Engineer: The target is Pseudomonas Na(+)-translocating NADH-quinone reductase subunit C, possibly just one domain of it: MTDVHGLVAGSVPAEQFDLLLEGTDIRGVKVSAALKLHLVNGLTPKEACEQTGADRSQFSLRLKSIRIVNDRVARLVKFYAIA

The starting binder is a nanobody, numbered sequentially along its chain: QVQLVESGGGSVQAGGSLRLSCAASGNISSFRLIGWFRQAPGKEREGVAALYIEVGFPYYADSVKGRFTVSLDNAKNTVYLQMNSLKPEDTALYYCAASKNKGGSRGLKEESYDYWGQGTQVTVSA

Co-folded model of the target and the binder:
């Protein structure tokens, strides 16, 4: 599921990804790398999991976790939108 | 214009080590993907190692996994390929390659790369 507020594969800056990951309980090295390759570099889920050795079902589950954190952050923006 | 220049090739006995360098004329951190390829005489060029710059994740061909290590030195604007436990079958012309493309690149596939070096020869004797 793609969030309107911007987790389009390949378009996510690495720093944004790292901050979102910190908001989750994801700790697996392989799945974290696969998620980053997908969101930052635009690899498909299949390519990302193949290159990292991450499990496809865990990838899907953890991608959802990242998207939930992102949605919460997007909804919070109005409270921090000051120069 | 971006230029990639490989160095560090040479002759070594089997079991030995070499470190290849790939220096970029532009900012190497502006690339998304850096790769090493090799071509043995009479063979097609094959991907050996890749580094996804923003992720910092290396990826290797099965034939070199555990023996070769790719790394990046941002301060020196250089990517390295450390080659350990070299075998005669590692003998080849080694190329550095780079890509600025965002999308679904496969790091060991030639078509993922836009910029190429001239190659440096590695010869491993029995």

Analyst: All structures and binding changes here are computed predictions, not measurements.

Engineer: How does lysine in place of the binder's Tyr59 look for binding?

Analyst: Promising: predicted binding improves. The starting nanobody has no reliable placement on the target, whereas this design settles with Lys59, in CDR2, against the target's Gln51. With no earlier contacts to compare, the reason is unclear. This becomes the baseline.

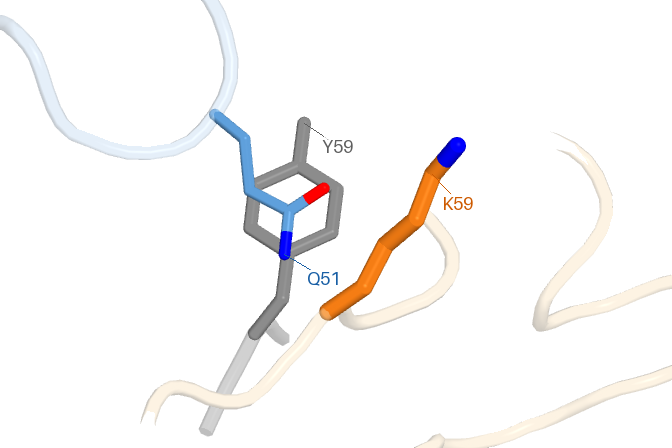
Lysine in place of Tyr59 near Gln51, with the old side chain gray, the new one orange and target residues blue. These views use one predicted model apiece and draw its polar contacts as dashes; some don't hold up in repeat predictions, and the text doesn't count them.

Engineer: If CDR2 carried alanine in place of Tyr52, asparagine in place of Glu54, tyrosine in place of Val55 and phenylalanine in place of Pro58, would binding get stronger?

Analyst: No, it is predicted to weaken greatly, and the placement becomes uncertain. In the baseline, Tyr52 lies against the target's Leu37, Asn41 and Leu43, Glu54 against Ala14 and Val40, and Val55 against Ala33, Lys36 and Leu37. Pro58 just grazes Gln51. Removing the Tyr52 ring while adding bulk nearby may spoil the fit.

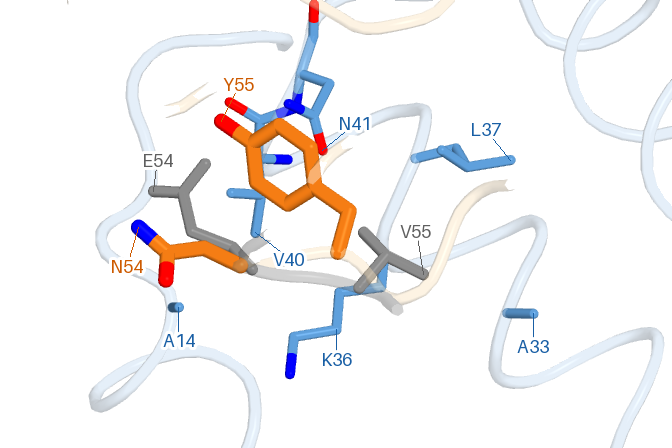
Tyrosine in place of Val55 and asparagine in place of Glu54, overlaid on the earlier pose near target Ala33, Lys36, Leu37 and Val40.

Engineer: Would asparagine in place of Arg32, glycine in place of Glu54, serine in place of Val55 and tyrosine in place of Phe57 compromise the binder's hold?

Analyst: Unlikely; the predicted hold tightens greatly. In CDR1, Arg32 hydrogen-bonds to the target's Val40 backbone, while Asn32 instead bonds with both the side chain and backbone of the target's Asn41. An amide suits that role because it both donates and accepts hydrogen bonds.

In CDR2, Gly54 gives up most of the glutamate's contact, but Ser55 and the Ile53 backbone gain bonds to Asn41. Tyr57 keeps the phenylalanine's contacts and adds a bond to the target's Gln51 backbone. Some CDR3 bonds are lost, though Lys102 gains one to the target's Gly10. The network around Asn41 plausibly drives the gain, but the replacements share the credit. All are carried forward.

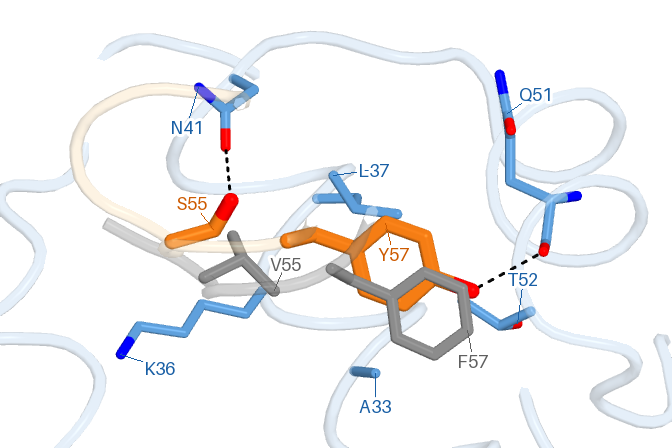
Tyrosine in place of Phe57 and serine in place of Val55, with target Ala33, Lys36, Leu37, Asn41, Gln51 and Thr52.

Engineer: Would ordering threonine in place of Ser99 and valine in place of Gly104, both in CDR3, give me a better binder?

Analyst: Yes, a better binder by prediction. Neither residue at 99 keeps contact with the target, and Val104, like the glycine, only brushes the target's Leu43. The binder's Ser105 gains a hydrogen bond to the target's Glu47, while Tyr52 loses one to Gln51. The benefit may be indirect, through loop shape. This is the new baseline.

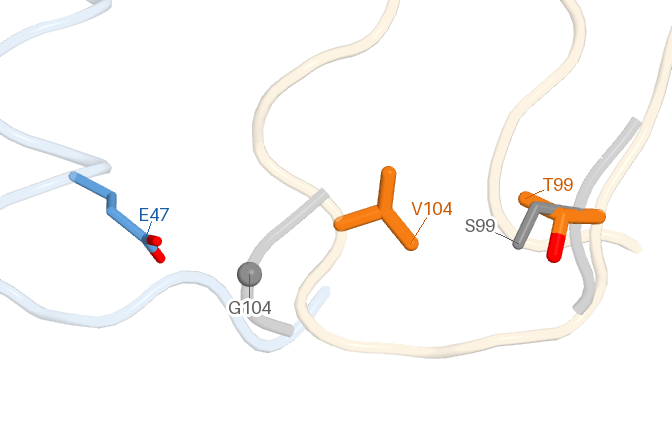
Valine in place of Gly104 and threonine in place of Ser99, with target Glu47.

Engineer: Does the target get a stronger partner with phenylalanine in place of Tyr52, glycine in place of Ser55, alanine in place of Gly103 and isoleucine in place of Val104?

Analyst: No, a far weaker one is predicted, with no dependable placement. Position 52 loses its hydroxyl, and Gly55 cannot make the serine's side-chain bond to the target's Asn41. Gly103 bonds backbone to backbone with that same residue, and alanine might disturb the loop there. Which change matters most is unresolved.

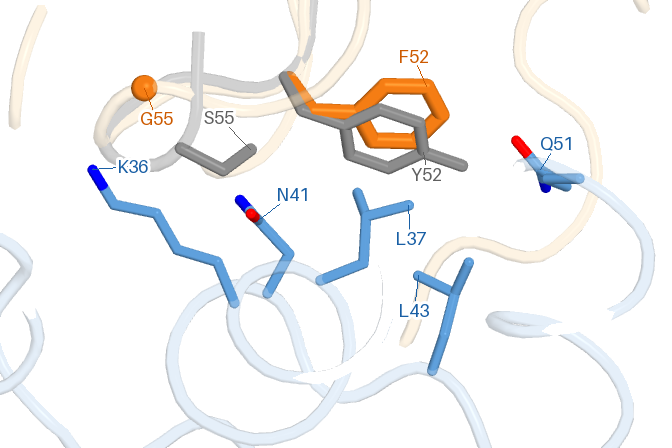
Phenylalanine in place of Tyr52 and glycine in place of Ser55, overlaid on the earlier pose near target Lys36, Leu37, Asn41 and Leu43.

Engineer: Should I prioritize histidine in place of Tyr52 with tryptophan in place of Gly103?

Analyst: No, predicted binding falls steeply. His52 still meets the target's Leu37 and Asn41 but loses Leu43, and Trp103 keeps the backbone bond to Asn41. A smaller, more polar ring may cover the leucines less well, or tryptophan may strain CDR3.

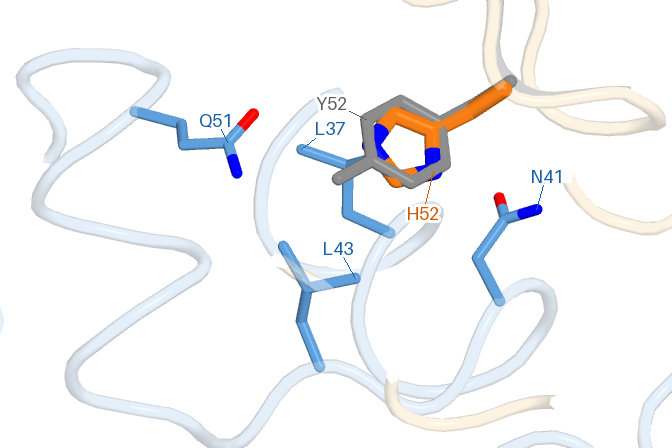
Histidine in place of Tyr52, with target Leu37, Asn41, Leu43 and Gln51.

Engineer: How does valine in place of Ile34, in CDR1, look?

Analyst: Unremarkable, with predicted binding about unchanged. Neither side chain makes lasting contact with the target, so trimming a carbon here seems to matter little. The baseline keeps Ile34.

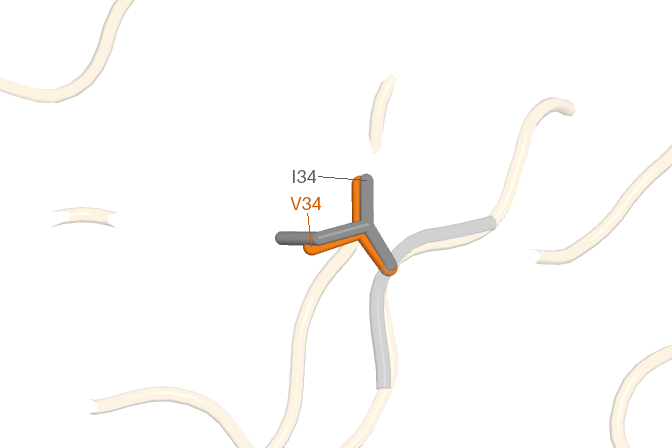
Valine in place of Ile34, with no target residue close enough to draw.

Engineer: If CDR3 carried arginine in place of Asn101, would binding get stronger?

Analyst: No, it is expected to stay about the same. Like the asparagine, arginine finds no consistent partner on the target, despite its reach and charge. Asn101 stays.

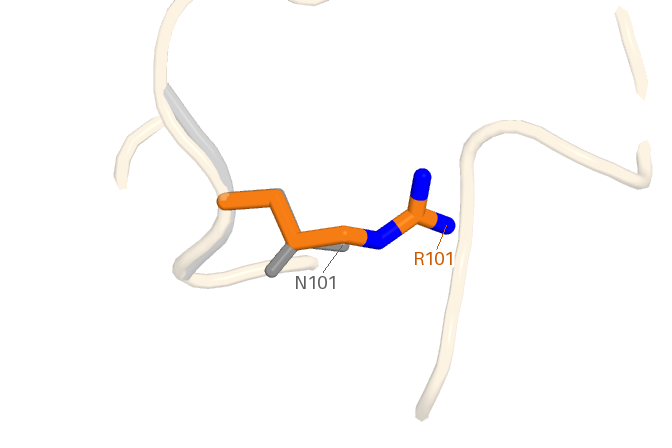
Arginine in place of Asn101, with no target residue nearby.

Engineer: Would leucine in place of Asn32, phenylalanine in place of Tyr52, asparagine in place of Gly103 and glycine in place of Val104 compromise the hold?

Analyst: Yes, severely, in the prediction. Leu32 still touches the target's Asn41, but the asparagine's hydrogen bonds are gone. Asn103 loses the backbone bond to Asn41, and the binder's Lys102 lets go of the target's Gly10 and Val40. Phe52 preserves the ring contacts, Gly104 only skims the target's Glu47, and Lys59 gains bonds to Gln51. Those gains apparently cannot offset the losses around Asn41.

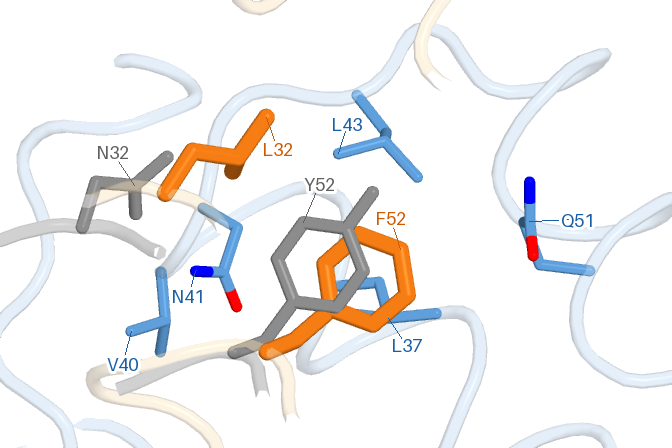
Phenylalanine in place of Tyr52 and leucine in place of Asn32, with target Leu37, Val40, Asn41, Leu43 and Gln51.

Engineer: Would ordering lysine in place of Gly103 and tyrosine in place of Ser105 give me a better binder?

Analyst: No, a worse one is predicted. Lys103 retains the backbone bond to the target's Asn41 and also touches Gly42. Tyr105 rests against the target's Glu47 and Gln51 and bonds to Glu50, but loses the serine's bonds to Glu47 and Gln51. Although the binder's Tyr52 and Lys59 gain bonds to Gln51, the compact serine may suit this spot better.

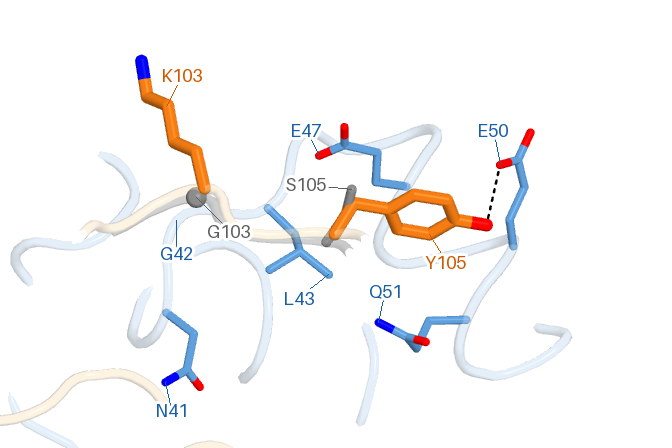
Tyrosine in place of Ser105 and lysine in place of Gly103, with target Asn41, Gly42, Glu47, Glu50 and Gln51.

Engineer: Does the target get a stronger partner with aspartate in place of Gly56 and tyrosine in place of Lys59, both in CDR2?

Analyst: No, a roughly equivalent one is predicted. Position 56 stays clear of the target, and either residue at 59 only grazes the target's Gln51. The binder's Tyr52 and Arg106 gain bonds to Gln51, while Asn32 and Ser105 each give up a bond. Lysine at 59 thus seems dispensable in this setting despite its earlier benefit, though the baseline keeps it.

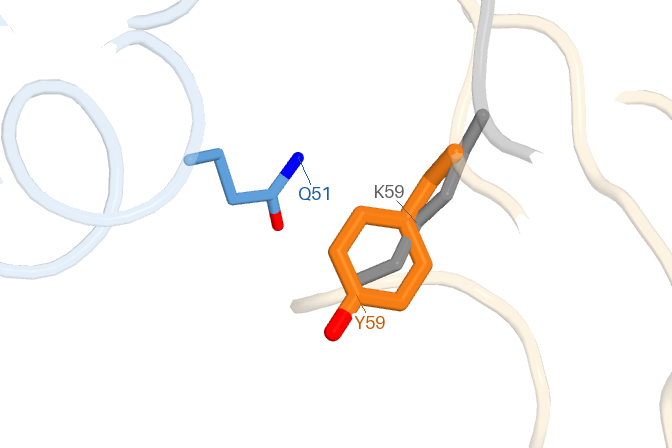
Tyrosine in place of Lys59, with target Gln51.

Engineer: Should I prioritize phenylalanine in place of Tyr52 with asparagine in place of Tyr57?

Analyst: No, predicted binding falls. Phe52 keeps the tyrosine's contacts and also meets the target's Gln51. Asn57 reaches only the target's Leu37, losing Ala33, Thr52 and the bond to the Gln51 backbone. That points to the missing ring at 57, although the replacements are not separated.

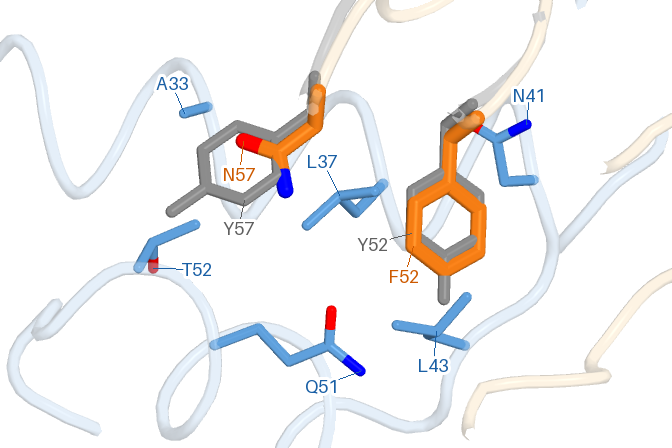
Phenylalanine in place of Tyr52 and asparagine in place of Tyr57, with target Ala33, Leu37, Leu43, Gln51 and Thr52.

Engineer: How do aspartate in place of Ser55, leucine in place of Tyr57, methionine in place of Gly103 and asparagine in place of Ser105 look together?

Analyst: Poor; predicted binding deteriorates sharply, and no reliable arrangement emerges. In the baseline, these positions bond to the target's Asn41, Gln51 and Glu47. Leucine lacks the tyrosine's hydroxyl, and aspartate cannot donate a side-chain hydrogen bond as serine can, so several anchors may fail together.

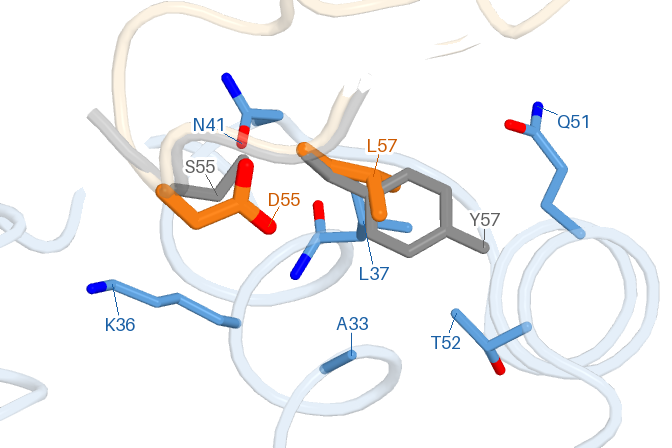
Leucine in place of Tyr57 and aspartate in place of Ser55, overlaid on the earlier pose near target Lys36, Leu37, Asn41 and Gln51.

Engineer: If the binder carried arginine in place of Ile53 and leucine in place of Gly103, would binding get stronger?

Analyst: No, it is predicted to weaken greatly. Arg53 keeps the CDR2 backbone bond to the target's Asn41. Leu103 loses the glycine's bond and only brushes the target's Asn41, Gly42 and Thr44, while the binder's Lys102 stops resting on Asn41. Leucine may displace CDR3, though arginine could also contribute.

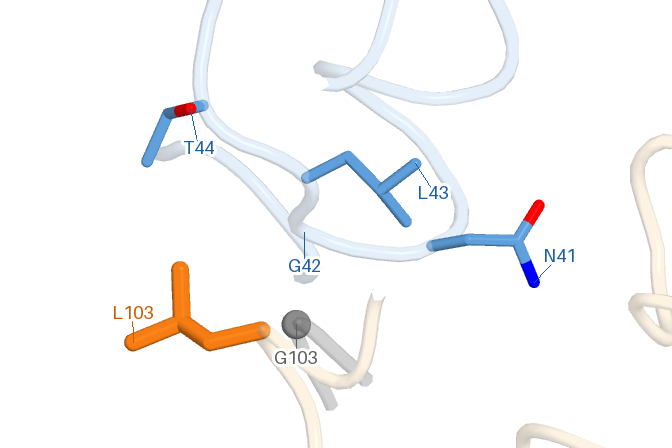
Leucine in place of Gly103, with target Asn41, Gly42, Leu43 and Thr44.

Engineer: Would leucine in place of Lys100, in CDR3, compromise the hold?

Analyst: Unlikely; the predicted hold stays about the same. Neither residue stays in touch with the target, which probably explains why removing the charge matters little. Lys100 remains.

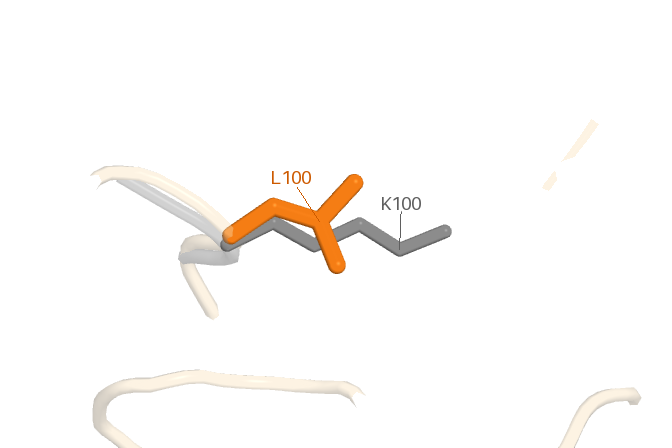
Leucine in place of Lys100, with no target residue close enough to show.

Engineer: Would ordering isoleucine in place of Asn32 and tryptophan in place of Gly54 give me a better binder?

Analyst: No, a far worse one is predicted, without a settled placement. Isoleucine lacks the amide that bonds to the target's Asn41. Gly54 sits lightly against the target's Ala14, Lys36 and Val40. Glutamate fits there in an earlier baseline, but a rigid tryptophan ring may crowd the site.

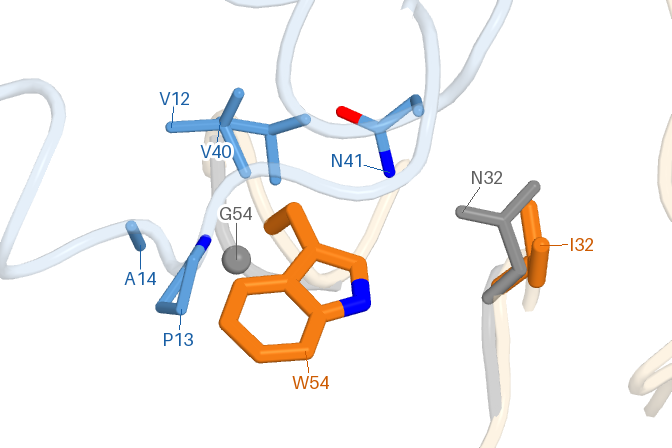
Tryptophan in place of Gly54 and isoleucine in place of Asn32, overlaid on the earlier pose near target Ala14, Val40 and Asn41.

Engineer: Does the target get a stronger partner with leucine in place of Gly54, leucine in place of Ser55, asparagine in place of Tyr57 and alanine in place of Gly103?

Analyst: No, a much weaker one is expected, and its position is uncertain. The leucines add bulk near the target's Lys36 and remove the serine hydroxyl that bonds to Asn41. Position 57 loses its ring, and alanine may alter CDR3. Any of these could contribute.

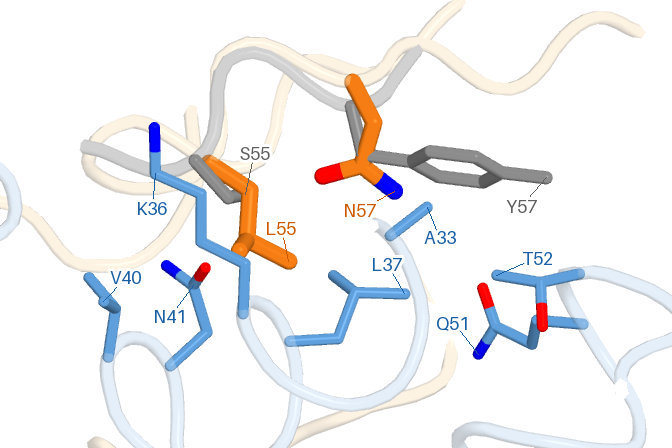
Leucine in place of Ser55 and asparagine in place of Tyr57, overlaid on the earlier pose near target Ala33, Lys36, Leu37, Asn41 and Gln51.

Engineer: Which design is best overall?

Analyst: The baseline carrying Asn32, Gly54, Ser55, Tyr57, Lys59, Thr99 and Val104. Its interface is confidently modelled, and it is predicted to bind far better than the start: QVQLVESGGGSVQAGGSLRLSCAASGNISSFNLIGWFRQAPGKEREGVAALYIGSGYPKYADSVKGRFTVSLDNAKNTVYLQMNSLKPEDTALYYCAATKNKGVSRGLKEESYDYWGQGTQVTVSA

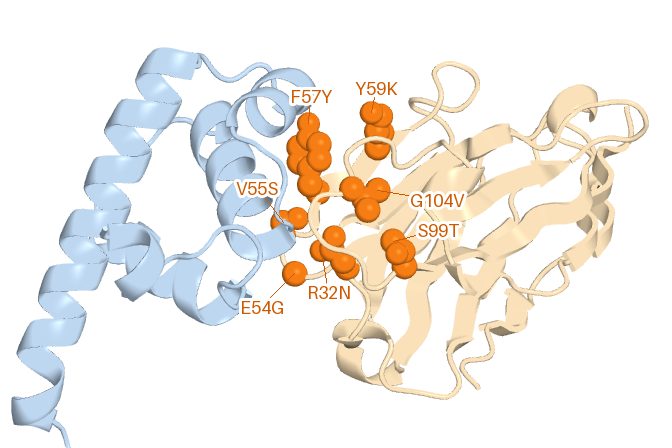
The final complex, with the target pale blue, the binder pale orange and side chains that differ from the start as orange spheres.

Engineer: What does this target want from a binder?

Analyst: The predictions favor surrounding the target's Asn41 with hydrogen bonds, from an amide at binder position 32, a small hydroxyl at 55, and the backbones of Ile53 and Gly103. They favor aromatic rings beside that network: Tyr52 over the target's Leu37 and Leu43, and Tyr57 over Ala33, Leu37 and Thr52, bonding to the Gln51 backbone. In CDR3, Lys102 reaches the target's Gly10 and Val40 backbones, and a compact Ser105 links to Glu47 and Gln51.

They disfavor designs with hydrophobic replacements for Asn32 or Ser55, smaller rings or none at 52 and 57, or bulk at 54 and 103. These warnings come from combined replacements, so individual blame is uncertain. The changes at 34, 100 and 101, which lack lasting target contact, offer no predicted gain.